User: What surface does this minibinder cover on its target, the HTH-type transcriptional regulator ImmR from Lachnospiraceae?

Target sequence: MHRKIEETPEREKMLIRLKELRLERGYSMTQAARKIFSHPDTYNRYEKGIREIPLDCLIPLAKLYDCSLDYLAGVSDQPRKYGR

Starting binder: SPREEIERLMRELLEAIERNAGRIDPRAVRELRRLARRIARSEEPDYEASNRFGEVADRNGQDPHSEIIQAFAALYRAIKAAQ

The two are predicted to dock like this:
Amino acid sequence: MHRKIEETPEREKMLIRLKELRLERGYSMTQAARKIFSHPDTYNRYEKGIREIPLDCLIPLAKLYDCSLDYLAGVSDQPRKYGR
Amino acid sequence: SPREEIERLMRELLEAIERNAGRIDPRAVRELRRLARRIARSEEPDYEASNRFGEVADRNGQDPHSEIIQAFAALYRAIKAAQ
Repeated sequence: MHRKIEETPEREKMLIRLKELRLERGYSMTQAARKIFSHPDTYNRYEKGIREIPLDCLIPLAKLYDCSLDYLAGVSDQPRKYGR
Repeated sequence: SPREEIERLMRELLEAIERNAGRIDPRAVRELRRLARRIARSEEPDYEASNRFGEVADRNGQDPHSEIIQAFAALYRAIKAAQ
């Protein structure tokens, strides 16, 4: 049985941010995939929304792009991490 | 204007490719130049061409600190800003 992918405003923002932050920061798909210990083909599916990106992949990408996890996940529009 | 800025950044990217051509496979140099022009001349962000540019550059030793990738990222940001 195929699992249904939920379409939410947060997920839509996340997919946009995954593509835009990578390109704005100059990272290839291969470099991003390497950071999360993934094959480039699998990473491409995450970016396209064909496969759901796991949280443990999203966390190192937030670190790579120097943004908050909440921003990358589409929950917040605040890109900076809170706290000093 | 935004279109003039994009054209300027495209030229800067093409110059960066030329300065580094000796370190890059000649077929990849041609492809990078072709993609740079395609990306700059698109009315909207061309994600497929931009992804391809990044992969070709990476295979040819160009990391995010290289002048080619810095020039590409600046061009990409200018196209996004014009949206």

Model: It covers the end of one target helix, including E20, R22, L23 and E24, the loop G26, Y27 and S28, and the start of the next helix, M29 to Q31. The binder meets it mainly with helices 3 and 4 and the loop between them. All structures and binding effects here are computed, not measured.

User: Each step is compared with the best design so far, the parent sequence. What does Y47R+K80R do to the starting binder?

Model: Binder Y47 rests on target L23, and K80 forms a salt bridge with target E20. The pair is expected to reduce affinity sharply, and no reliable arrangement emerges. Arginine may suit the greasy leucine less than tyrosine does, but either replacement could be responsible.

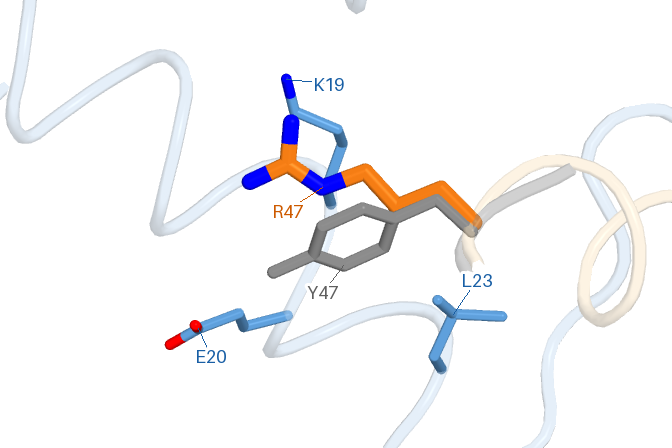
Y47R, overlaid on the parent's pose, near target K19, E20 and L23, with the old side chain gray, the new one orange and target residues blue. Dashes in these pictures mark polar contacts in a single prediction; the text follows the consensus of the predictions, so the two can differ.

User: What about E55A+D58L+I69H?

Model: In helix 3, E55 hydrogen-bonds to target M29 and T30, and D58 to Q31. I69, in helix 4, lies against target G26. Predicted affinity decreases greatly, leaving the placement uncertain. Alanine and leucine side chains cannot make those hydrogen bonds, a plausible cause, though histidine may also fit poorly.

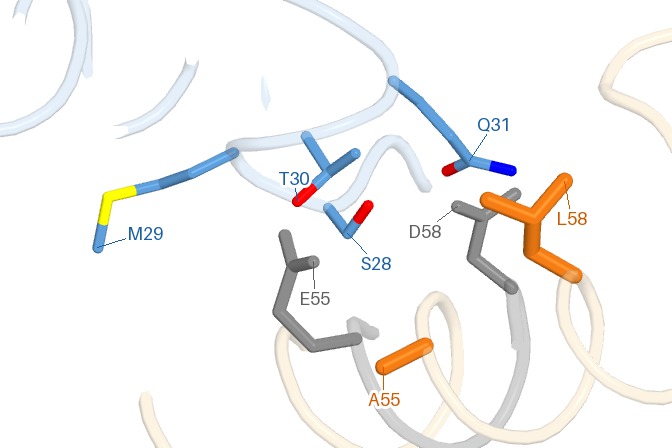
D58L and E55A beside target S28, M29, T30 and Q31.

User: And reversing charges with R37E+R59E?

Model: Neither arginine has a steady target contact. Predicted affinity is about the same. The glutamates also stay clear of the target, which probably explains the tolerance. The parent sequence is kept.

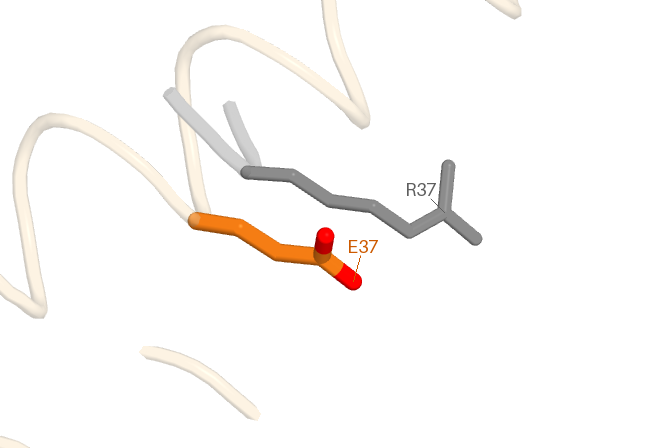
R37E, with no target residue near enough to draw.

User: What happens with K80S alone?

Model: This removes the helix 4 lysine paired with target E20. Little change in affinity is expected. Serine only grazes target E20 and E24, and binder E55 loses its packing against M29, but binder Y76 now touches and hydrogen-bonds to E20. That may compensate, so the salt bridge looks dispensable here. The replacement is not retained.

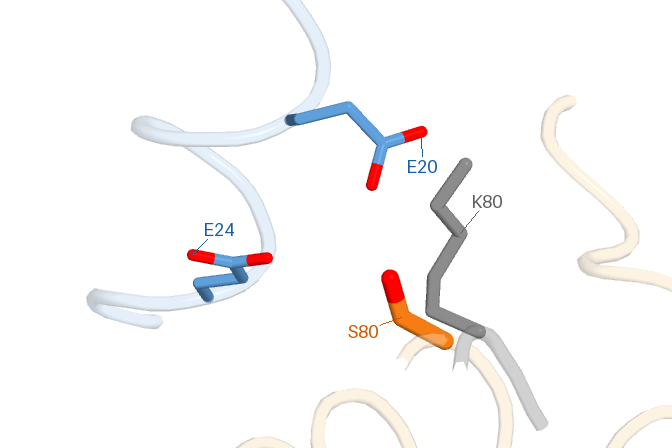
K80S near target E20 and E24.

User: How does F72Y+Y76E fare?

Model: Both helix 4 rings lie against target L23, and Y76 also reaches E24. The result is a large predicted loss, with no dependable model of the complex. Likely the leucine prefers nonpolar cover, and a glutamate is unwelcome near target E20 and E24, though the two effects cannot be separated.

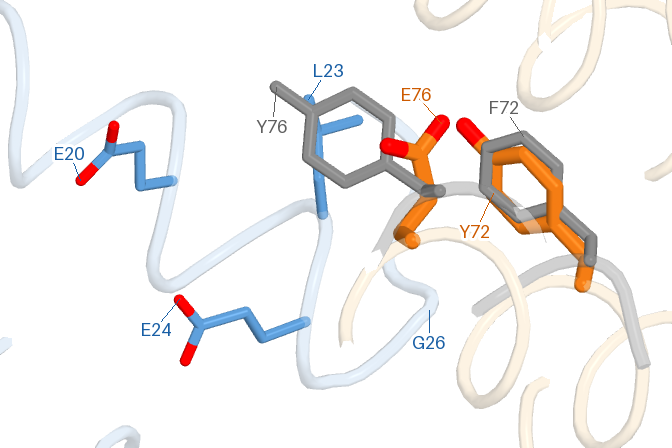
Y76E and F72Y near target E20, L23, E24 and G26.

User: Is there room for S50M+P64W?

Model: Binder S50 touches target L23, while the loop residue P64 sits against target G26, Y27 and Q31. Predicted affinity falls steeply, and the binder's position becomes unclear. Both new side chains are much larger, so crowding at either site is possible.

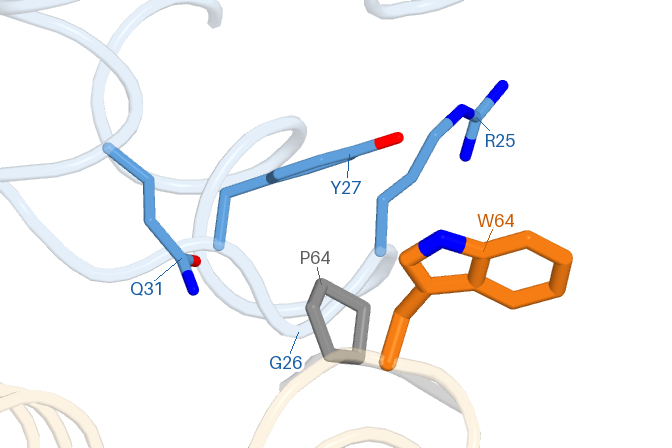
P64W, overlaid on the parent's pose, near target R25, G26, Y27 and Q31.

User: What does E55A+D58K give?

Model: These acids supply the hydrogen bonds to target M29, T30 and Q31. Replacing them is expected to reduce affinity greatly, and new contacts cannot be trusted. An acid suits the start of a helix, where backbone NH groups are exposed, and lysine may be repelled by nearby target R34. Neither explanation is isolated.

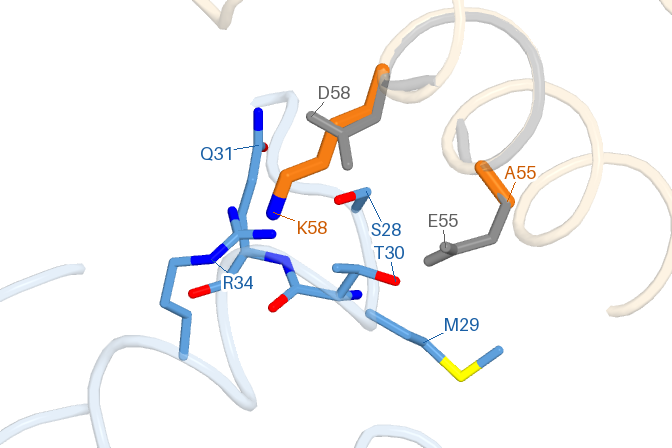
D58K and E55A, overlaid on the parent's pose, near target S28 to Q31 and R34.

User: What about N51E?

Model: Binder N51, in helix 3, hydrogen-bonds to target R22 and touches M29. There is a predicted loss, without a well-defined complex. Glutamate might seem a natural partner for arginine, but it is longer than asparagine and may not fit the same geometry.

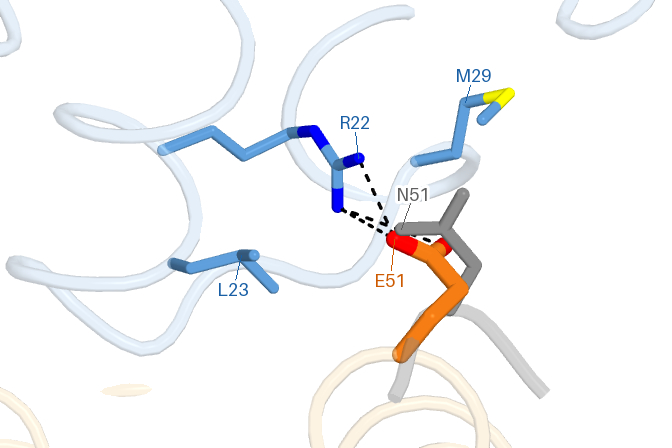
N51E near target R22, L23 and M29.

User: And D58H+P64E+R77K?

Model: D58 contacts target S28 and Q31, P64 contacts G26, Y27 and Q31, and R77 hydrogen-bonds to the backbone of target E24. Predicted affinity decreases. H58 still bonds to Q31, and E64 touches Y27 and forms a salt bridge with target K35, but K77 touches E24 without the hydrogen bond. Binder F72 shifts from target L23 to G26, and E55 loses its packing against M29. The new salt bridge apparently cannot offset these losses.

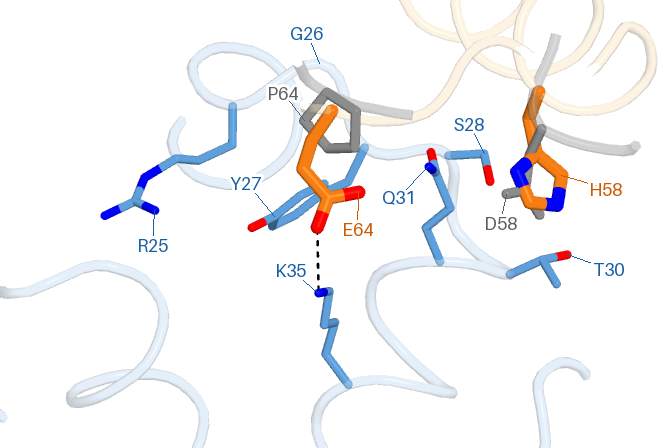
P64E and D58H near target Y27, S28, Q31 and K35.

User: What comes of G54D+E55Q?

Model: Binder G54 only brushes target S28, and E55 bonds to M29 and T30. A large loss of affinity is predicted, with the arrangement unresolved. Aspartate may be hard to bury against the target's loop, or neutral glutamine may hold the helix start less well.

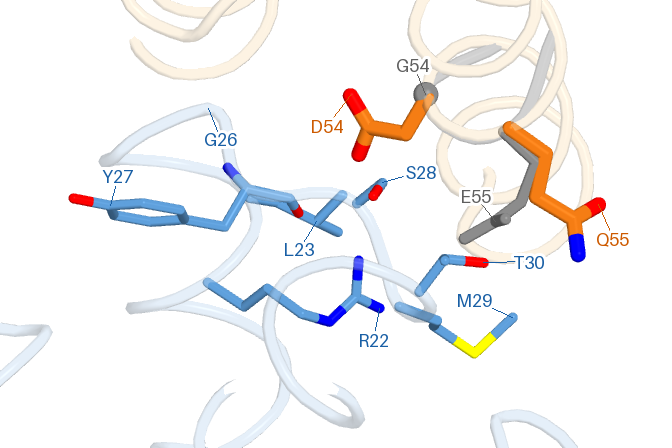
E55Q and G54D, overlaid on the parent's pose, near target Y27, S28, M29 and T30.

User: How about Y47L+E55Q+Y76N?

Model: Both tyrosines contact target L23, Y76 also meets E24, and E55 engages M29 and T30. This step is expected to reduce affinity. L47 lies against target K19 and E20, while Q55 scarcely reaches M29. N76 touches L23 and bonds to its backbone, and binder F72 gains contact with G26. Losing aromatic surface and E55's hydrogen bonds could each contribute.

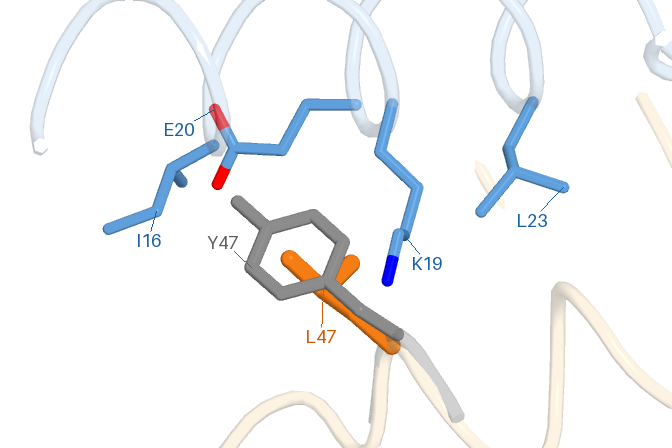
Y47L near target I16, K19, E20 and L23, with the old binder overlaid on the new pose.

User: What does V56L+Q62E do?

Model: Binder V56 has no lasting target contact, and Q62, in the loop, grazes target Q31. Predicted affinity holds roughly steady. L56 remains out of contact, while E62 bonds to Q31 through its own backbone, which needs no particular side chain. Neither replacement is carried forward.

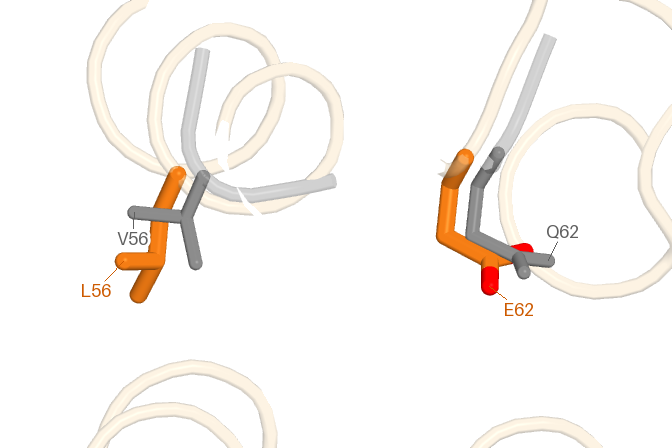
Q62E and V56L, with no target residue close enough to show.

User: And P64H by itself?

Model: The proline lies against target G26, Y27 and Q31. No appreciable change in affinity is predicted. Histidine touches and hydrogen-bonds to Y27, and binder Y47 gains bonds to target R22 and E47, while D58 loses its packing against S28. The trade seems even, and the parent sequence stays.

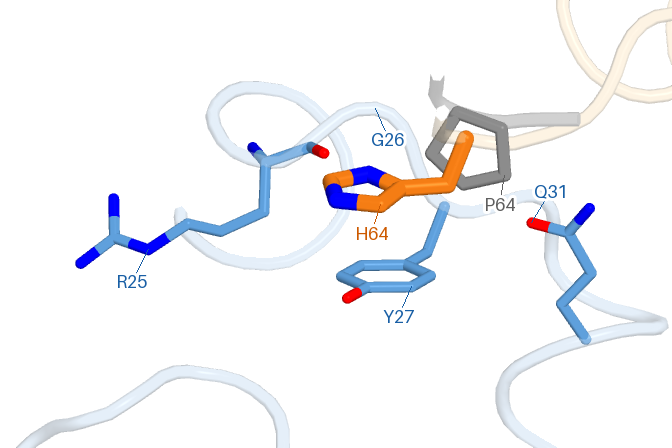
P64H near target R25, G26, Y27 and Q31.

User: What if G54H adds a side chain to helix 3?

Model: The glycine makes only a glancing contact with target S28. Affinity is expected to stay about level. Histidine reaches target L23, G26, Y27 and S28, but binder E55 and F72 lose their packing against M29 and L23, and R77 loses its bond to E24. The ring may fill space at the cost of nudging the binder away, and it is not kept.

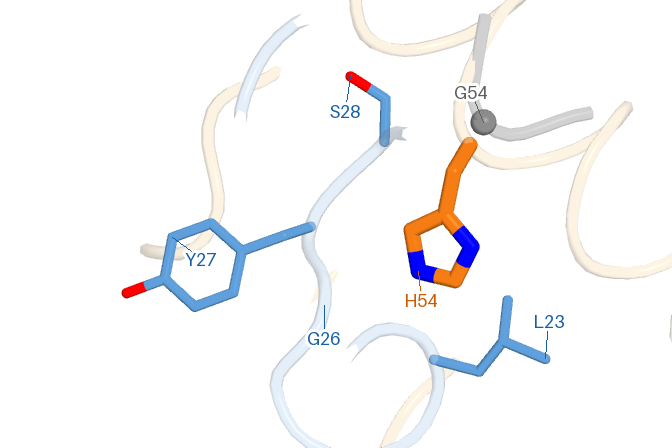
G54H beside target L23, G26, Y27 and S28.

User: How does P45I+Y76F turn out?

Model: The binder's loop residue P45 has no steady target contact, and Y76 rests on target L23 and E24. The pair is expected to enhance affinity and becomes the parent sequence. F76 keeps those contacts and adds target E20, which I45 just skims. Without its hydroxyl the ring may settle more snugly, although isoleucine could also contribute.

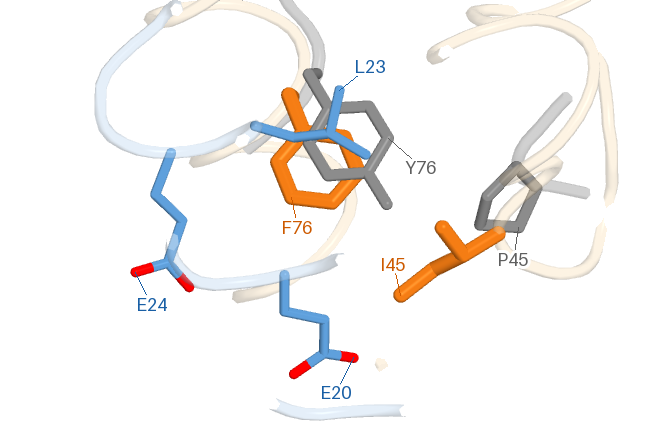
Y76F and P45I near target E20, L23 and E24.

User: What does N51Q do in that parent sequence?

Model: Here binder N51 hydrogen-bonds to target R22. Predicted affinity decreases. Glutamine keeps that bond and touches target M29, but binder E55 loses its bond to the M29 backbone. Both glutamate and glutamine bring predicted losses at this position, suggesting that the extra length is the problem.

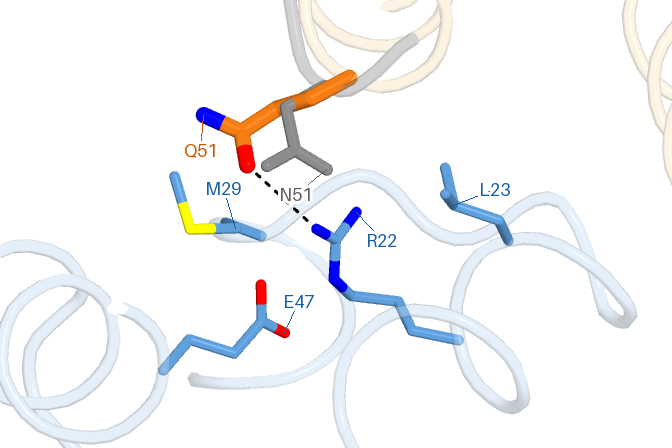
N51Q near target R22, L23, M29 and E47.

User: And R23G+S42A+A73K?

Model: Binder R23 and S42 sit in loops without steady target contacts, and A73, in helix 4, lightly touches target L23, E24 and G26. This is a predicted gain, and all three replacements enter the parent sequence. K73 lies along target E24, R25 and G26, though binder P64 loses contact with Q31 and K80 its packing against E24. G23 and A42 stay off the target. Lysine's reach, and perhaps its charge near E24, is the likeliest explanation, but it is not tested alone.

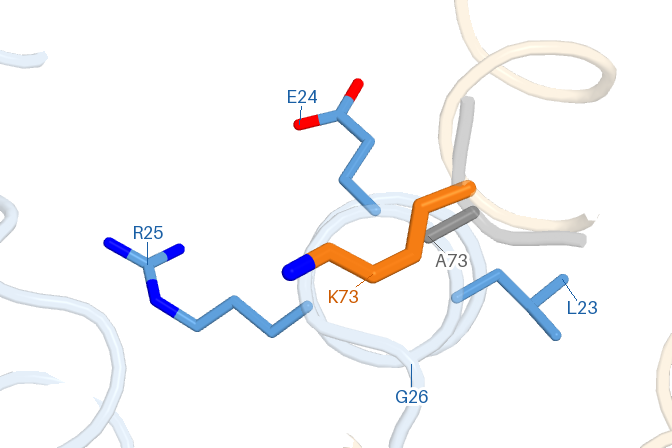
A73K beside target L23, E24, R25 and G26.

User: What about G54T?

Model: Binder G54 still only brushes target S28. Predicted affinity increases, so threonine joins the parent sequence. It nestles against target Y27 and S28, and binder P64 regains Q31. A compact, uncharged side chain seems to fill this gap without the displacement modelled for histidine in an earlier parent sequence.

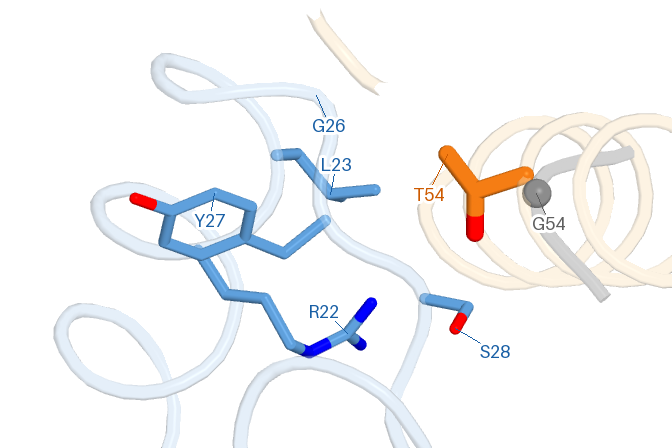
G54T near target R22, L23, G26, Y27 and S28.

User: What does F72H+R77F+K80N do?

Model: F72 covers target L23 and G26, R77 bonds to the E24 backbone, and K80 now forms salt bridges with target E20 and E24. A large drop in predicted affinity follows. H72 hardly reaches L23, F77 has no steady contact, N80 only skims the glutamates, and binder T54 loses target Y27. Helix 4 appears to lose nonpolar and polar anchors together, so no single replacement can be blamed.

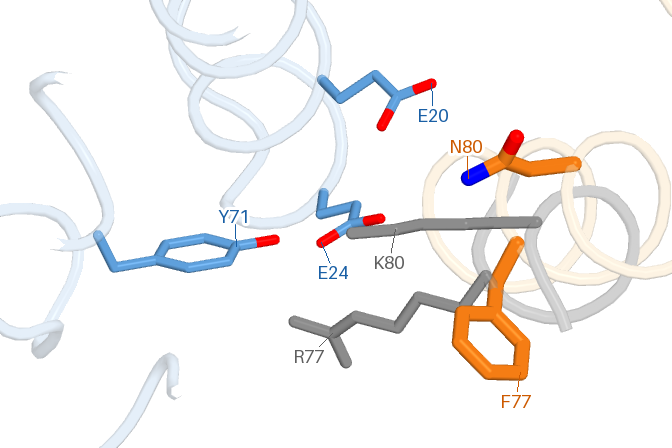
K80N and R77F near target E20, E24 and Y71.

User: Which design comes out best overall?

Model: It carries R23G+S42A+P45I+G54T+A73K+Y76F, with a confidently modelled interface and a large predicted gain over the start.

Its sequence is: SPREEIERLMRELLEAIERNAGGIDPRAVRELRRLARRIARAEEIDYEASNRFTEVADRNGQDPHSEIIQAFKALFRAIKAAQ

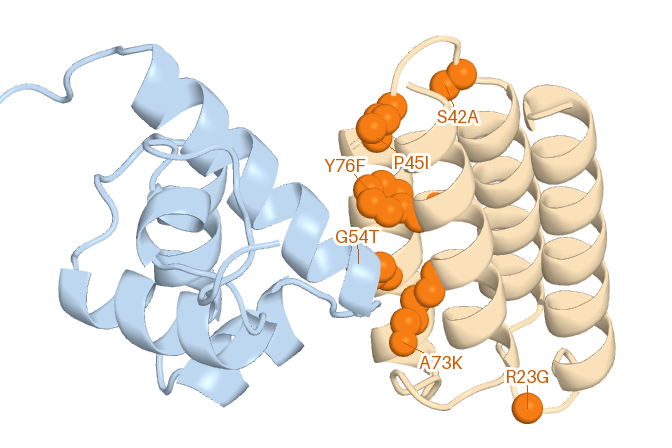
The final complex, with the target pale blue, the binder pale orange and side chains that differ from the start as orange spheres.

User: So what does this target want from a binder?

Model: The predictions favor nonpolar cover around target L23 and G26, supplied by binder F72, F76 and I69, with small S50 alongside and Y47 against target K19 and E20. Along the target's acidic E20 and E24 they favor long, basic side chains at binder 73, 77 and 80, although K80 can become serine in the starting design with little predicted cost.

In helix 3, they favor short polar residues: N51 for target R22, T54 against Y27 and S28, and D58 for S28 and Q31. Binder position 64 accepts proline or histidine beside target Y27. Every step replacing E55 brings a predicted loss, but it is never changed alone and is not among the final design's steady contacts, so its role is uncertain.

The clearest thing to avoid is lengthening binder N51. On the weaker evidence of combined replacements, the predictions also disfavor polar substitutes for the rings at 72 and 76, removing the acids at 55 and 58 together, and placing very bulky residues at both 50 and 64.